Student: One face of this target is awkward. Helix residues Leu5, Ile8 and Ile34 are greasy, yet Lys31, Lys35, Asp38 and Arg42 sit among them, and loops add Met1, Ile2, Asp46 and Ile48. How can one surface satisfy both grease and charge? The target is a Yqey-like protein from Alphaproteobacteria, and the binder is a nanobody.
Target sequence: MIKILEKIEEKYKSSLKEKNQTKIKTYRLIKSAIKDKDISLRSENDKIITDEDIFKILQSLIKQRKESFEMYSKGGRKNLAEIEMEEIKIIKALLPEQFNPDETKTLITQIIKEVKVESIKDMGKVMATLKTKYSGKIDMSLAGQLAKQIINEKN
Starting nanobody: QVQLQESGGGLVQAGGSLRLSCAASGSTFRILSMGWYRQAPGKEREQVAGISVLGSTTYADSVKGRFTISRDNDTVYLQMNSLKPEDTAVYYCAASLRLLFLSESDIDYWGQGTQVTVSS

The two are predicted to dock like this:
């Protein structure tokens, strides 16, 4: 059993007992996205869903809610923005503790040194190492931006 | 390697009840769904019921309202009520690395089967 799937189901059942509509909606959305990914992976050479796939789904849902939060905040829609922030908190509780940007920069710098990266051509090696060692703990979009910056600063 | 061990089959009168159990052992970490198939003599094996780690259940139309699938860790149960002679078959426990049983080809592990016989 993938441990994160058991955790999602436990929290969903708990949210039903609490009658917490925001939690119920959020867990239903997560479960639906995981089901869709499982179906999609069958089309991709009969692949099996992994913990990494689930973490990417959770991070994508968070990113979408952050974008909606910014939009509602700029539009003066405080109630809608608050709902988005609550959903973000619910999803984040399922992820491992995230490295902040400073911690991420430190990791990238260390990886660049260990892999002996000399140019942007080696970006793929950095990103693959981060994905393998720190799946679900790092914002990979931010990590790509930081890695590019660090490599360019050395040149 | 996963092993599936069924129990609870037997002979029962029409209208009676049976409860099947299937315990998974071995490297069960990757199992995302479990369930039951059955095969009557001279017929193709058909899905009876399935349950996933996310709590989703499926039932064949012929058993809806009479059979209930449930799961406790790596053990799956099939409560069979209001049994009919048409339910007579070998019942196989099935386990999948897939979240959903879309077809028999999604089944990665099979049990040896347990006979259920429903007499008139």
């Amino acid at each position: 059993m993938i441990k994160i799937l058991e955790k999602i189901e436990e929290k969903y059942k708990s949210s039903l007992k609490e009658k917490n509509q925001t939690k119920i909606k959020t867990y239903r959305l997560i479960k639906s996205a995981i089901k869709d990914k499982d179906i999609s992976l069958r089309s991709e050479n009969d692949k099996i869903i992994t913990d990494e796939d689930i973490f990417k789904i959770l991070q994508s849902l968070i990113k979408q809610r952050k974008e909606s939060f910014e939009m509602y905040s700029k539009g003066g829609r405080k109630n809608l923005a608050e709902i988005e922030m609550e959903e973000i908190k619910i999803i984040k509780a399922l992820l491992p503790e995230q490295f902040n940007p400073d911690e991420t920069k430190t990791l990238i710098t260390q990886i660049i040194k260990e892999v002996k990266v000399e140019s942007i051509k080696d970006m793929g090696k950095v990103m693959a190492t981060l994905k393998t060692k720190y799946s679900g703990k790092i914002d990979m979009s931010l990590a790509g931006q930081l890695a590019k910056q660090i490599i360019n600063e050395k040149n | 390697q996963v092993q599936l061990q069924e129990s609870g089959g037997g002979l029962v009168q029409a209208g009676g009840s049976l409860r099947l159990s299937c315990a998974a052992s071995g490297s069960t970490f990757r199992i995302l769904s479990m369930g039951w198939y059955r095969q009557a003599p001279g017929k193709e094996r058909e899905q009876v019921a399935g349950i996933s780690v996310l709590g989703s259940t499926t039932y064949a139309d012929s058993v809806k309202g009479r059979f209930t699938i449930s799961r406790d860790n790596d053990t799956v149960y099939l409560q069979m009520n209001s049994l009919k002679p048409e339910d007579t078959a070998v019942y196989y426990c099935a386990a999948s690395l897939r979240l959903l049983f879309l077809s028999e080809s999604d089944i990665d592990y099979w049990g040896q089967g347990t006979q259920v016989t429903v007499s008139s």

Tutor: It needs greasy side chains over the greasy spots and opposite charges beside the charged ones. We take each mutant against the incumbent, the best design so far. Structures and binding changes alike are computed predictions, and no measurement has confirmed them.

Student: The first mutant makes three CDR3 changes: p.Leu97Ile, p.Leu99Val and p.Leu102Asp. What happens?

Tutor: Predicted binding is greatly reduced, so the start remains the incumbent. There, Leu97 packs against target Ile48, Leu99 against Ile34, Lys35 and Asp38, and Leu102 against Arg42. The mutant's modelled pose is too uncertain to read, so the contacts can't say which change does the harm.

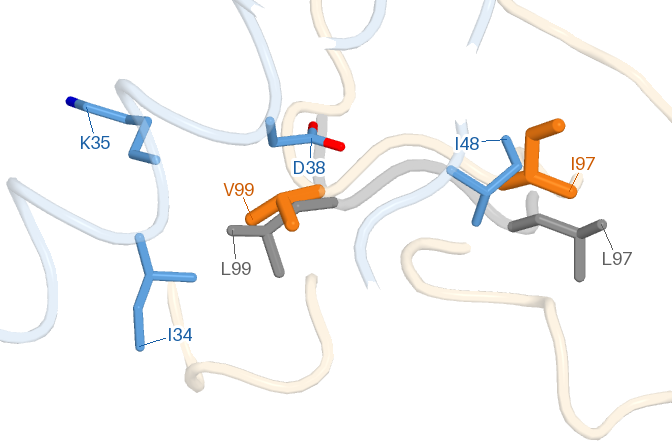
p.Leu97Ile and p.Leu99Val near target Ile34, Lys35, Asp38 and Ile48, with old side chains gray, new ones orange and target residues blue. These views use one predicted model apiece and draw its polar contacts as dashes; only those that persist from model to model count as bonds in the text.

Student: What about p.Leu102Asn alone, at that same CDR3 position?

Tutor: It leaves predicted binding unchanged, and the incumbent stays. Leu102's packing on target Arg42 disappears, as do the contacts of binder Thr28 and Phe29 with Met1, while Leu54 gains packing on Lys35. Leu102's contact probably contributes little.

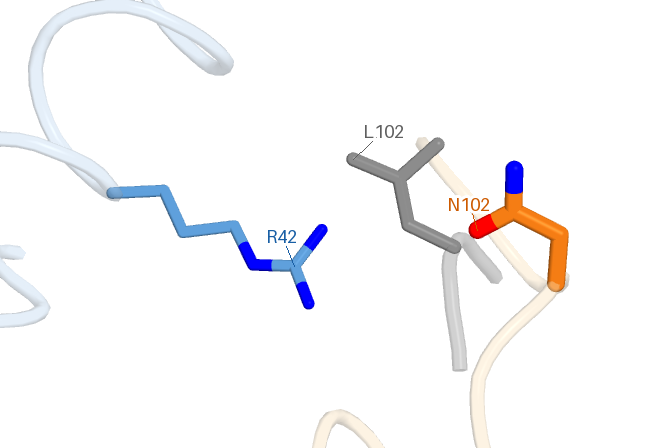
p.Leu102Asn beside target Arg42.

Student: Next, p.Phe29Val in CDR1, p.Leu54Phe in CDR2 and p.Leu97Arg in CDR3 come together.

Tutor: This mutant is predicted to bind better and becomes the incumbent. Phe54 still covers target Leu5 and Lys31 and adds Ile8 and Ile34, though it gives up a backbone hydrogen bond to Lys31. Val29 keeps a backbone bond with Met1 but loses Phe29's packing there and its bond with Ile2. Arg97 rests on Ile48, as Leu97 did. With three changes at once, the gain can't be pinned on any one.

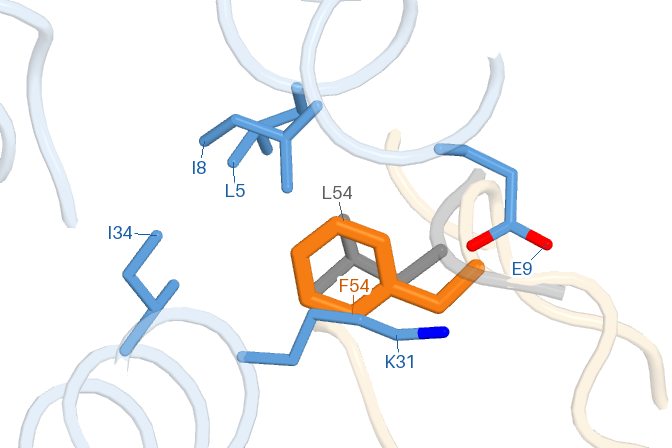
p.Leu54Phe among target Leu5, Ile8, Glu9, Lys31 and Ile34.

Student: Now p.Ser56Asp, also in CDR2. Ser56 has no steady contact with the target.

Tutor: The change is predicted to stabilize the complex, and it is carried forward. Asp56 forms a salt bridge with target Lys35, and neighbouring Phe54 now packs on that lysine too. The likely reason is simple: a negative side chain suits a positive one.

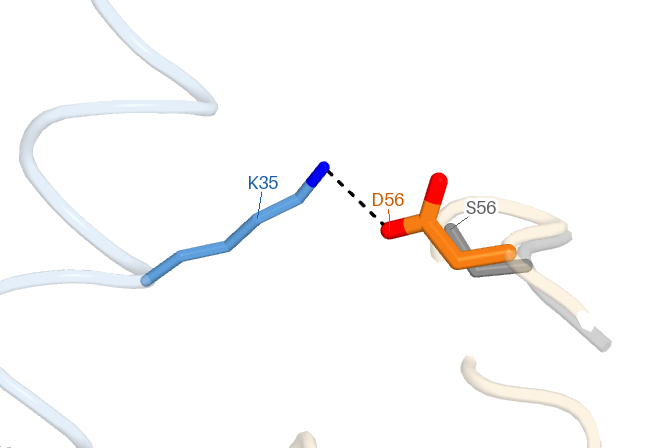
p.Ser56Asp facing target Lys35.

Student: In CDR3, p.Leu99Phe puts a larger, aromatic side chain over the helix. Does it pay?

Tutor: No, it is predicted to bind worse, and the incumbent is kept. Leu99 packs on target Lys35 and Asp38; Phe99 adds Leu5 and Ile34 and keeps the backbone hydrogen bond to Asp38. Binder Arg98 even gains a salt bridge with Asp38. Elsewhere, however, Leu32 loses Ile2, Val53 loses Leu5 and Phe54 loses Ile8. Perhaps the bulkier ring costs its neighbours more than it earns.

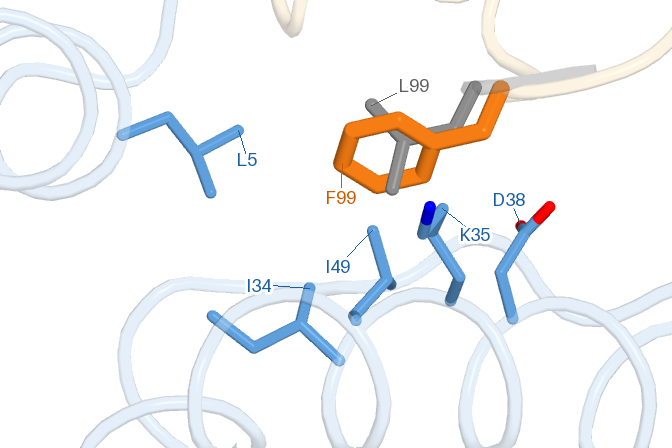
p.Leu99Phe near target Leu5, Ile34, Lys35, Asp38 and Ile49.

Student: And p.Ile107Val, near the end of CDR3?

Tutor: Predicted binding is unchanged, so nothing is carried forward. Neither side chain has a steady contact with the target, and swapping one greasy residue for a slightly smaller one there plausibly matters little.

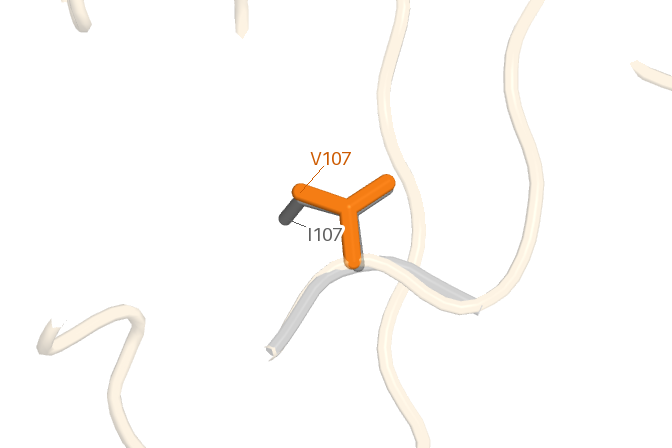
p.Ile107Val, with no target residue close enough to be drawn.

Student: The next mutant combines p.Arg30Lys and p.Leu32Phe in CDR1 with p.Arg98Leu in CDR3.

Tutor: It is predicted to impair binding severely, and the incumbent stands. Arg98 forms a salt bridge with target Asp46, hydrogen-bonds to the backbone of Asp46 and Lys47, and packs on Arg42 and Ile48. Leu32 packs on Ile2 and Leu5, while Arg30 only grazes Ile2. The new pose isn't reliable enough to compare. Leucine cannot replace arginine's charge, which may explain part of the loss, but the three changes aren't separated.

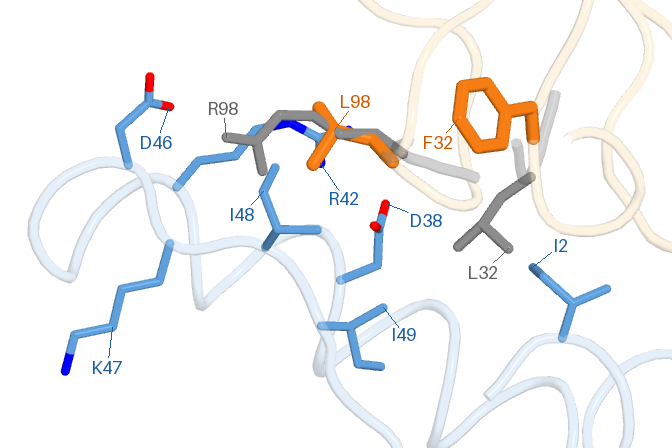
p.Leu32Phe and p.Arg98Leu, laid onto the earlier design's pose, near target Ile2, Asp38, Arg42, Asp46, Lys47, Ile48 and Ile49.

Student: What do p.Arg30Asp and p.Leu32Ala do, both in CDR1?

Tutor: Predicted binding is improved, and this pair joins the incumbent. Asp30 touches target Ile2 as lightly as Arg30 did. Ala32 has only slight contact with Met1, Ile2 and Leu5, where Leu32 packed on the last two. Nearby, Ile31 now packs on Met1 and forms a backbone hydrogen bond with Ile2, and Met34 packs on Met1. The smaller alanine may let these neighbours settle, though the pair shares the credit.

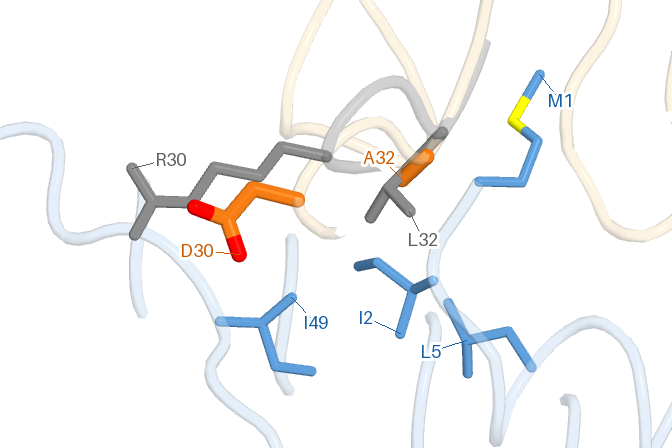
p.Arg30Asp and p.Leu32Ala near target Met1, Ile2, Leu5 and Ile49.

Student: Then p.Ala32Met tests a long, greasy side chain at that spot.

Tutor: It is predicted to destabilize the complex, so Ala32 stays. Met32 packs on target Ile2, Leu5 and Ile49, but Ile31 loses its bond with Ile2, Met34 its packing on Met1, and framework Asp74 its hydrogen bond to Met1's backbone. Again, size at position 32 seems to come at the neighbours' expense.

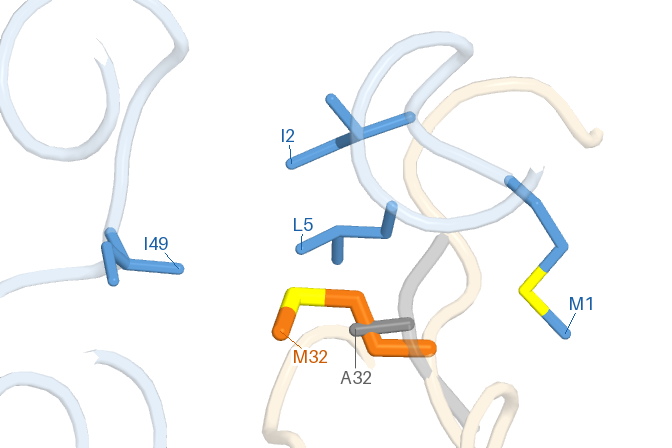
p.Ala32Met near target Met1, Ile2, Leu5 and Ile49.

Student: p.Ile107Val comes round again, now in the newer incumbent.

Tutor: Predicted binding is unchanged once more, and the incumbent stays. Residue 107 still makes no steady contact with the target. Framework Arg71 loses its packing on Met1, apparently without much consequence.

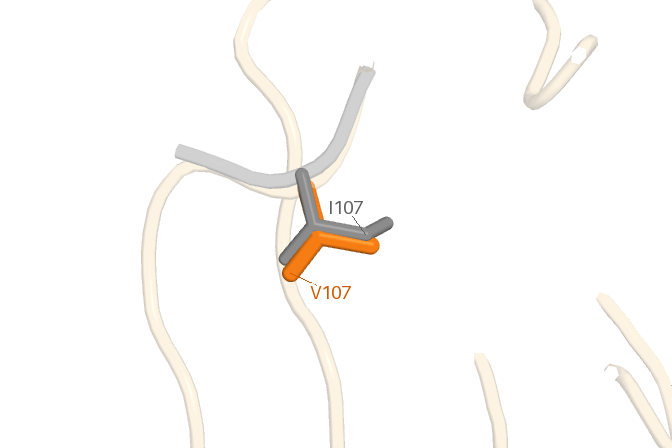
p.Ile107Val in the newer design, with no target residue close enough to be drawn.

Student: Another triple follows: p.Ala32Ser in CDR1, with p.Leu100Met and p.Asp106Ile in CDR3.

Tutor: This one is predicted to bind far worse and is dropped. Asp106 has a salt bridge with target Arg42, which uncharged Ile106 cannot form. Ser32 keeps only a faint touch on Leu5, and Met100 grazes Asp38 and Arg42, where Leu100 grazed Asp38 alone. The contacts of Ile31 with Ile2, Met34 with Met1 and Asp74 with Met1 also vanish. Losing the charge pair is a plausible cause, not an isolated one.

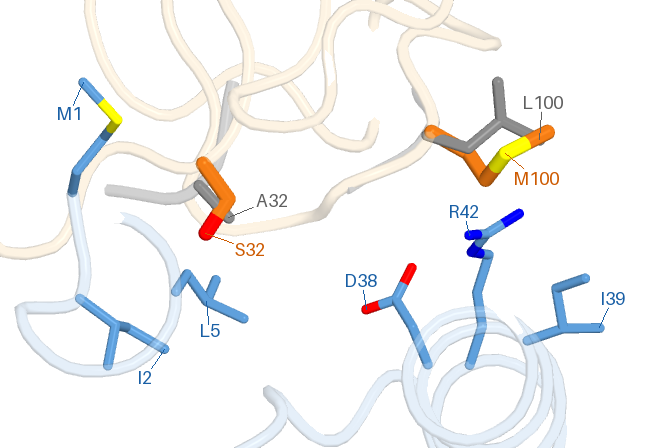
p.Ala32Ser and p.Leu100Met near target Met1, Ile2, Leu5, Asp38, Ile39 and Arg42.

Student: What of p.Ile31Val and p.Ser33Asn in CDR1, joined by p.Arg98Phe in CDR3?

Tutor: Predicted binding is greatly reduced, and the incumbent holds. Phe98 still packs on target Arg42 and Ile48 but loses the salt bridge with Asp46 and the hydrogen bonds to the backbone of Asp46 and Lys47. Val31 only grazes Ile2, losing Ile31's packing on Met1 and its backbone bond. Asn33 lacks even Ser33's light touch on Met1. Grease without charge probably serves poorly at 98, but the other changes may contribute.

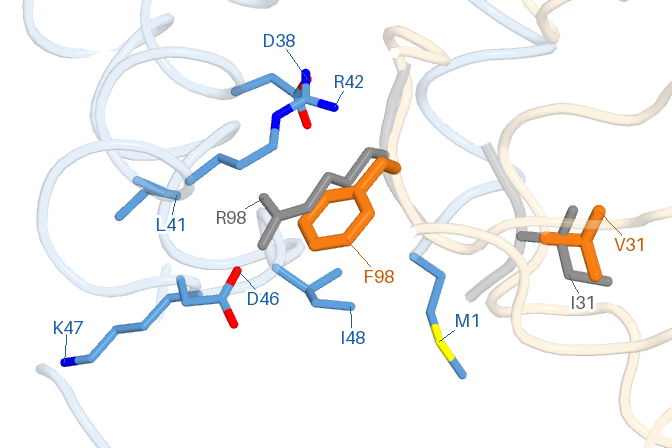
p.Ile31Val and p.Arg98Phe near target Met1, Asp38, Leu41, Arg42, Asp46, Lys47 and Ile48.

Student: The next mutant pairs p.Phe54Met in CDR2 with p.Arg97Tyr in CDR3.

Tutor: It is predicted to impair binding severely, so neither is kept. Met54 holds on to target Leu5, Lys31, Ile34 and Lys35, loses Ile8, and gains a backbone hydrogen bond to Lys31. Tyr97 packs on Ile48 just as Arg97 does. These modest shifts don't explain so large a drop.

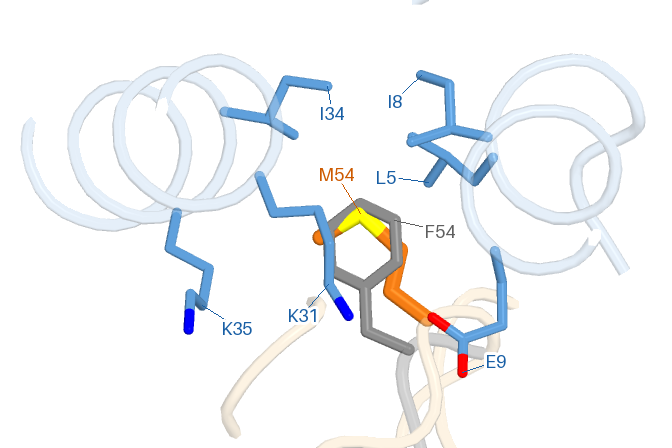
p.Phe54Met near target Leu5, Ile8, Glu9, Lys31, Ile34 and Lys35.

Student: And p.Phe54Gln, a polar side chain at that position?

Tutor: The complex is predicted to be strongly destabilized, and Phe54 remains. Gln54 hydrogen-bonds to Lys31 through both backbone and side chain, but packs on that residue alone. Phe54's packing on Leu5, Ile8, Ile34 and Lys35 is gone. A polar group is likely a poor match for this greasy patch.

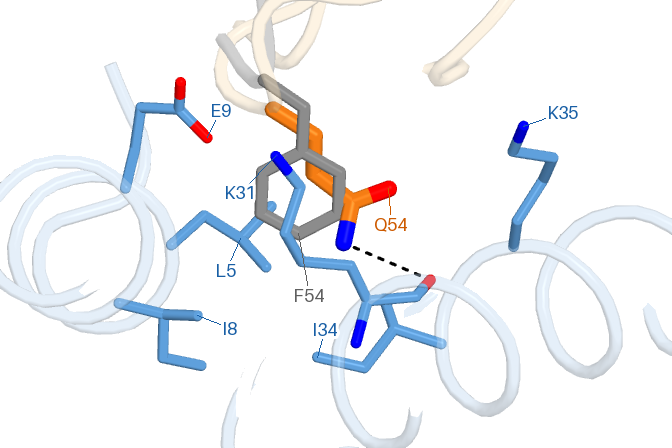
p.Phe54Gln near target Leu5, Ile8, Glu9, Lys31, Ile34 and Lys35.

Student: How does p.Phe54Leu fare, alongside p.Val29Ser in CDR1?

Tutor: Predicted binding is unchanged, and the incumbent stays. Leu54 keeps target Leu5, Lys31 and Lys35, loses Ile8 and Ile34, and regains the backbone hydrogen bond to Lys31. Ser29 touches Met1 and Ile2 as lightly as Val29. Leucine is still greasy, which may be enough here, although two changes could also offset each other.

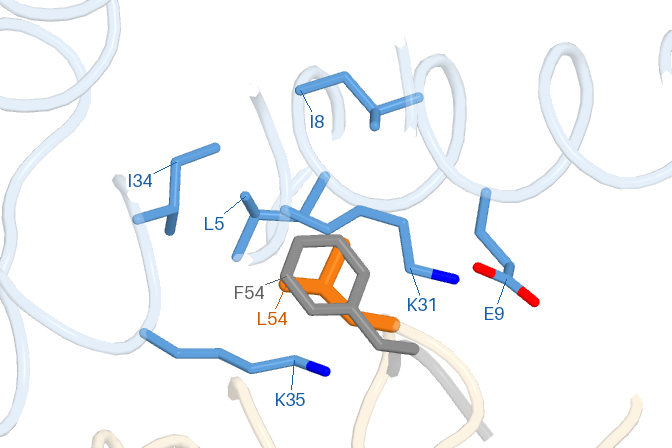
p.Phe54Leu near target Leu5, Ile8, Glu9, Lys31, Ile34 and Lys35.

Student: Back in CDR1, p.Asp30Asn and p.Ser33Arg arrive together.

Tutor: They make no clear difference to predicted binding, so they aren't adopted. Asn30 hydrogen-bonds to target Asp51 and the backbone of Ile4 and Leu5, and packs on Leu5. Arg33 finds no steady contact. Meanwhile, Thr28 and Ile31 lose their contacts with Met1 and Ile2. New contacts and lost ones seem to balance.

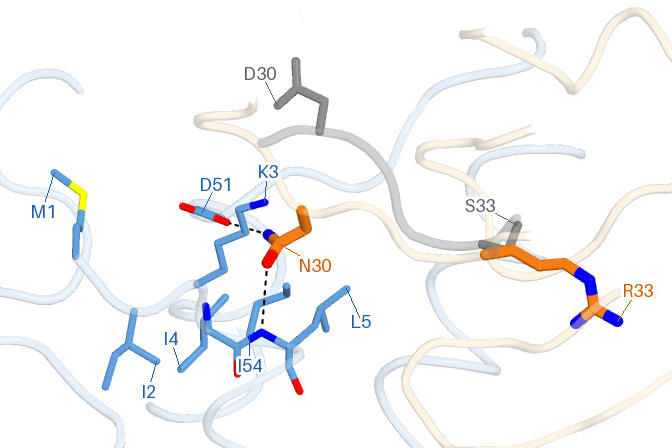
p.Asp30Asn and p.Ser33Arg near target Met1, Ile2, Lys3, Ile4, Leu5, Asp51 and Ile54.

Student: Next is p.Thr28Ile in CDR1 with p.Leu99His and p.Ser103Thr in CDR3.

Tutor: This mutant is predicted to bind much worse, and the incumbent is retained. His99 keeps target Lys35 and Asp38 but loses Ile34 and the backbone bond to Asp38. Ile28 loses Thr28's backbone bond with Met1, and Arg71 and Asp74 lose Met1 as well. Residue 103 has no steady contact either way. Histidine's polarity may suit Ile34 poorly, but the blame is shared.

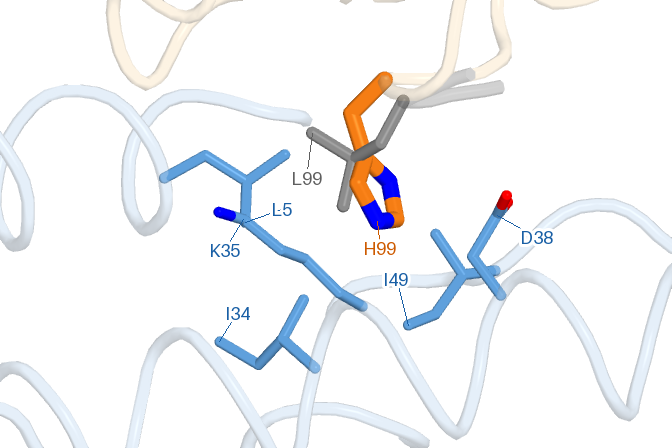
p.Leu99His near target Leu5, Ile34, Lys35, Asp38 and Ile49.

Student: Which design stands at the end?

Tutor: The one that gained p.Arg30Asp and p.Leu32Ala, on top of p.Phe29Val, p.Leu54Phe, p.Leu97Arg and p.Ser56Asp. It is predicted to bind far better than the start, with moderate confidence in its modelled interface.
Final nanobody: QVQLQESGGGLVQAGGSLRLSCAASGSTVDIASMGWYRQAPGKEREQVAGISVFGDTTYADSVKGRFTISRDNDTVYLQMNSLKPEDTAVYYCAASRRLLFLSESDIDYWGQGTQVTVSS

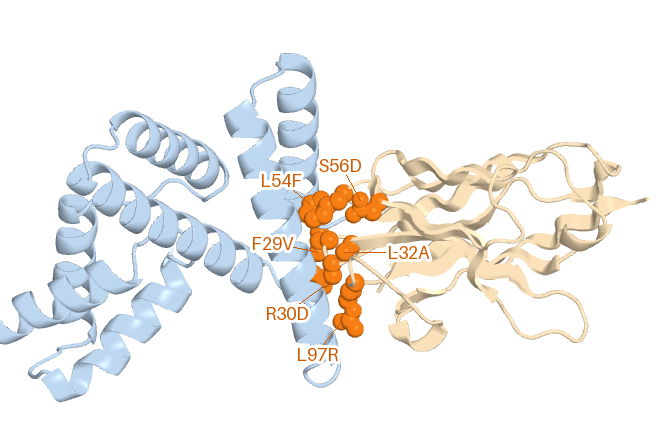
The whole final complex, target pale blue and binder pale orange, with side chains that differ from the start as orange spheres.

Student: So what does this target want from a binder?

Tutor: The predictions favor a greasy residue at 54, over target Leu5 and Lys31: phenylalanine or leucine serves, glutamine does not, and methionine is unresolved. They favor an acid at 56 for Lys35, the clearest single gain. Arginine at 98 appears valuable for Asp46, and aspartate at 106 for Arg42, though their replacements were only tried in groups. Leucine suits 99; phenylalanine there is predicted to be worse, while valine and histidine appear only in losing combinations. At 32, alanine looks better than bulky methionine, leaving Ile31 and Met34 free to meet Met1 and Ile2. Positions 102 and 107 tolerate the single changes tried. Above all, avoid polar side chains over the greasy patch, lost charge pairs, and bulk that gains contacts while displacing its neighbours'.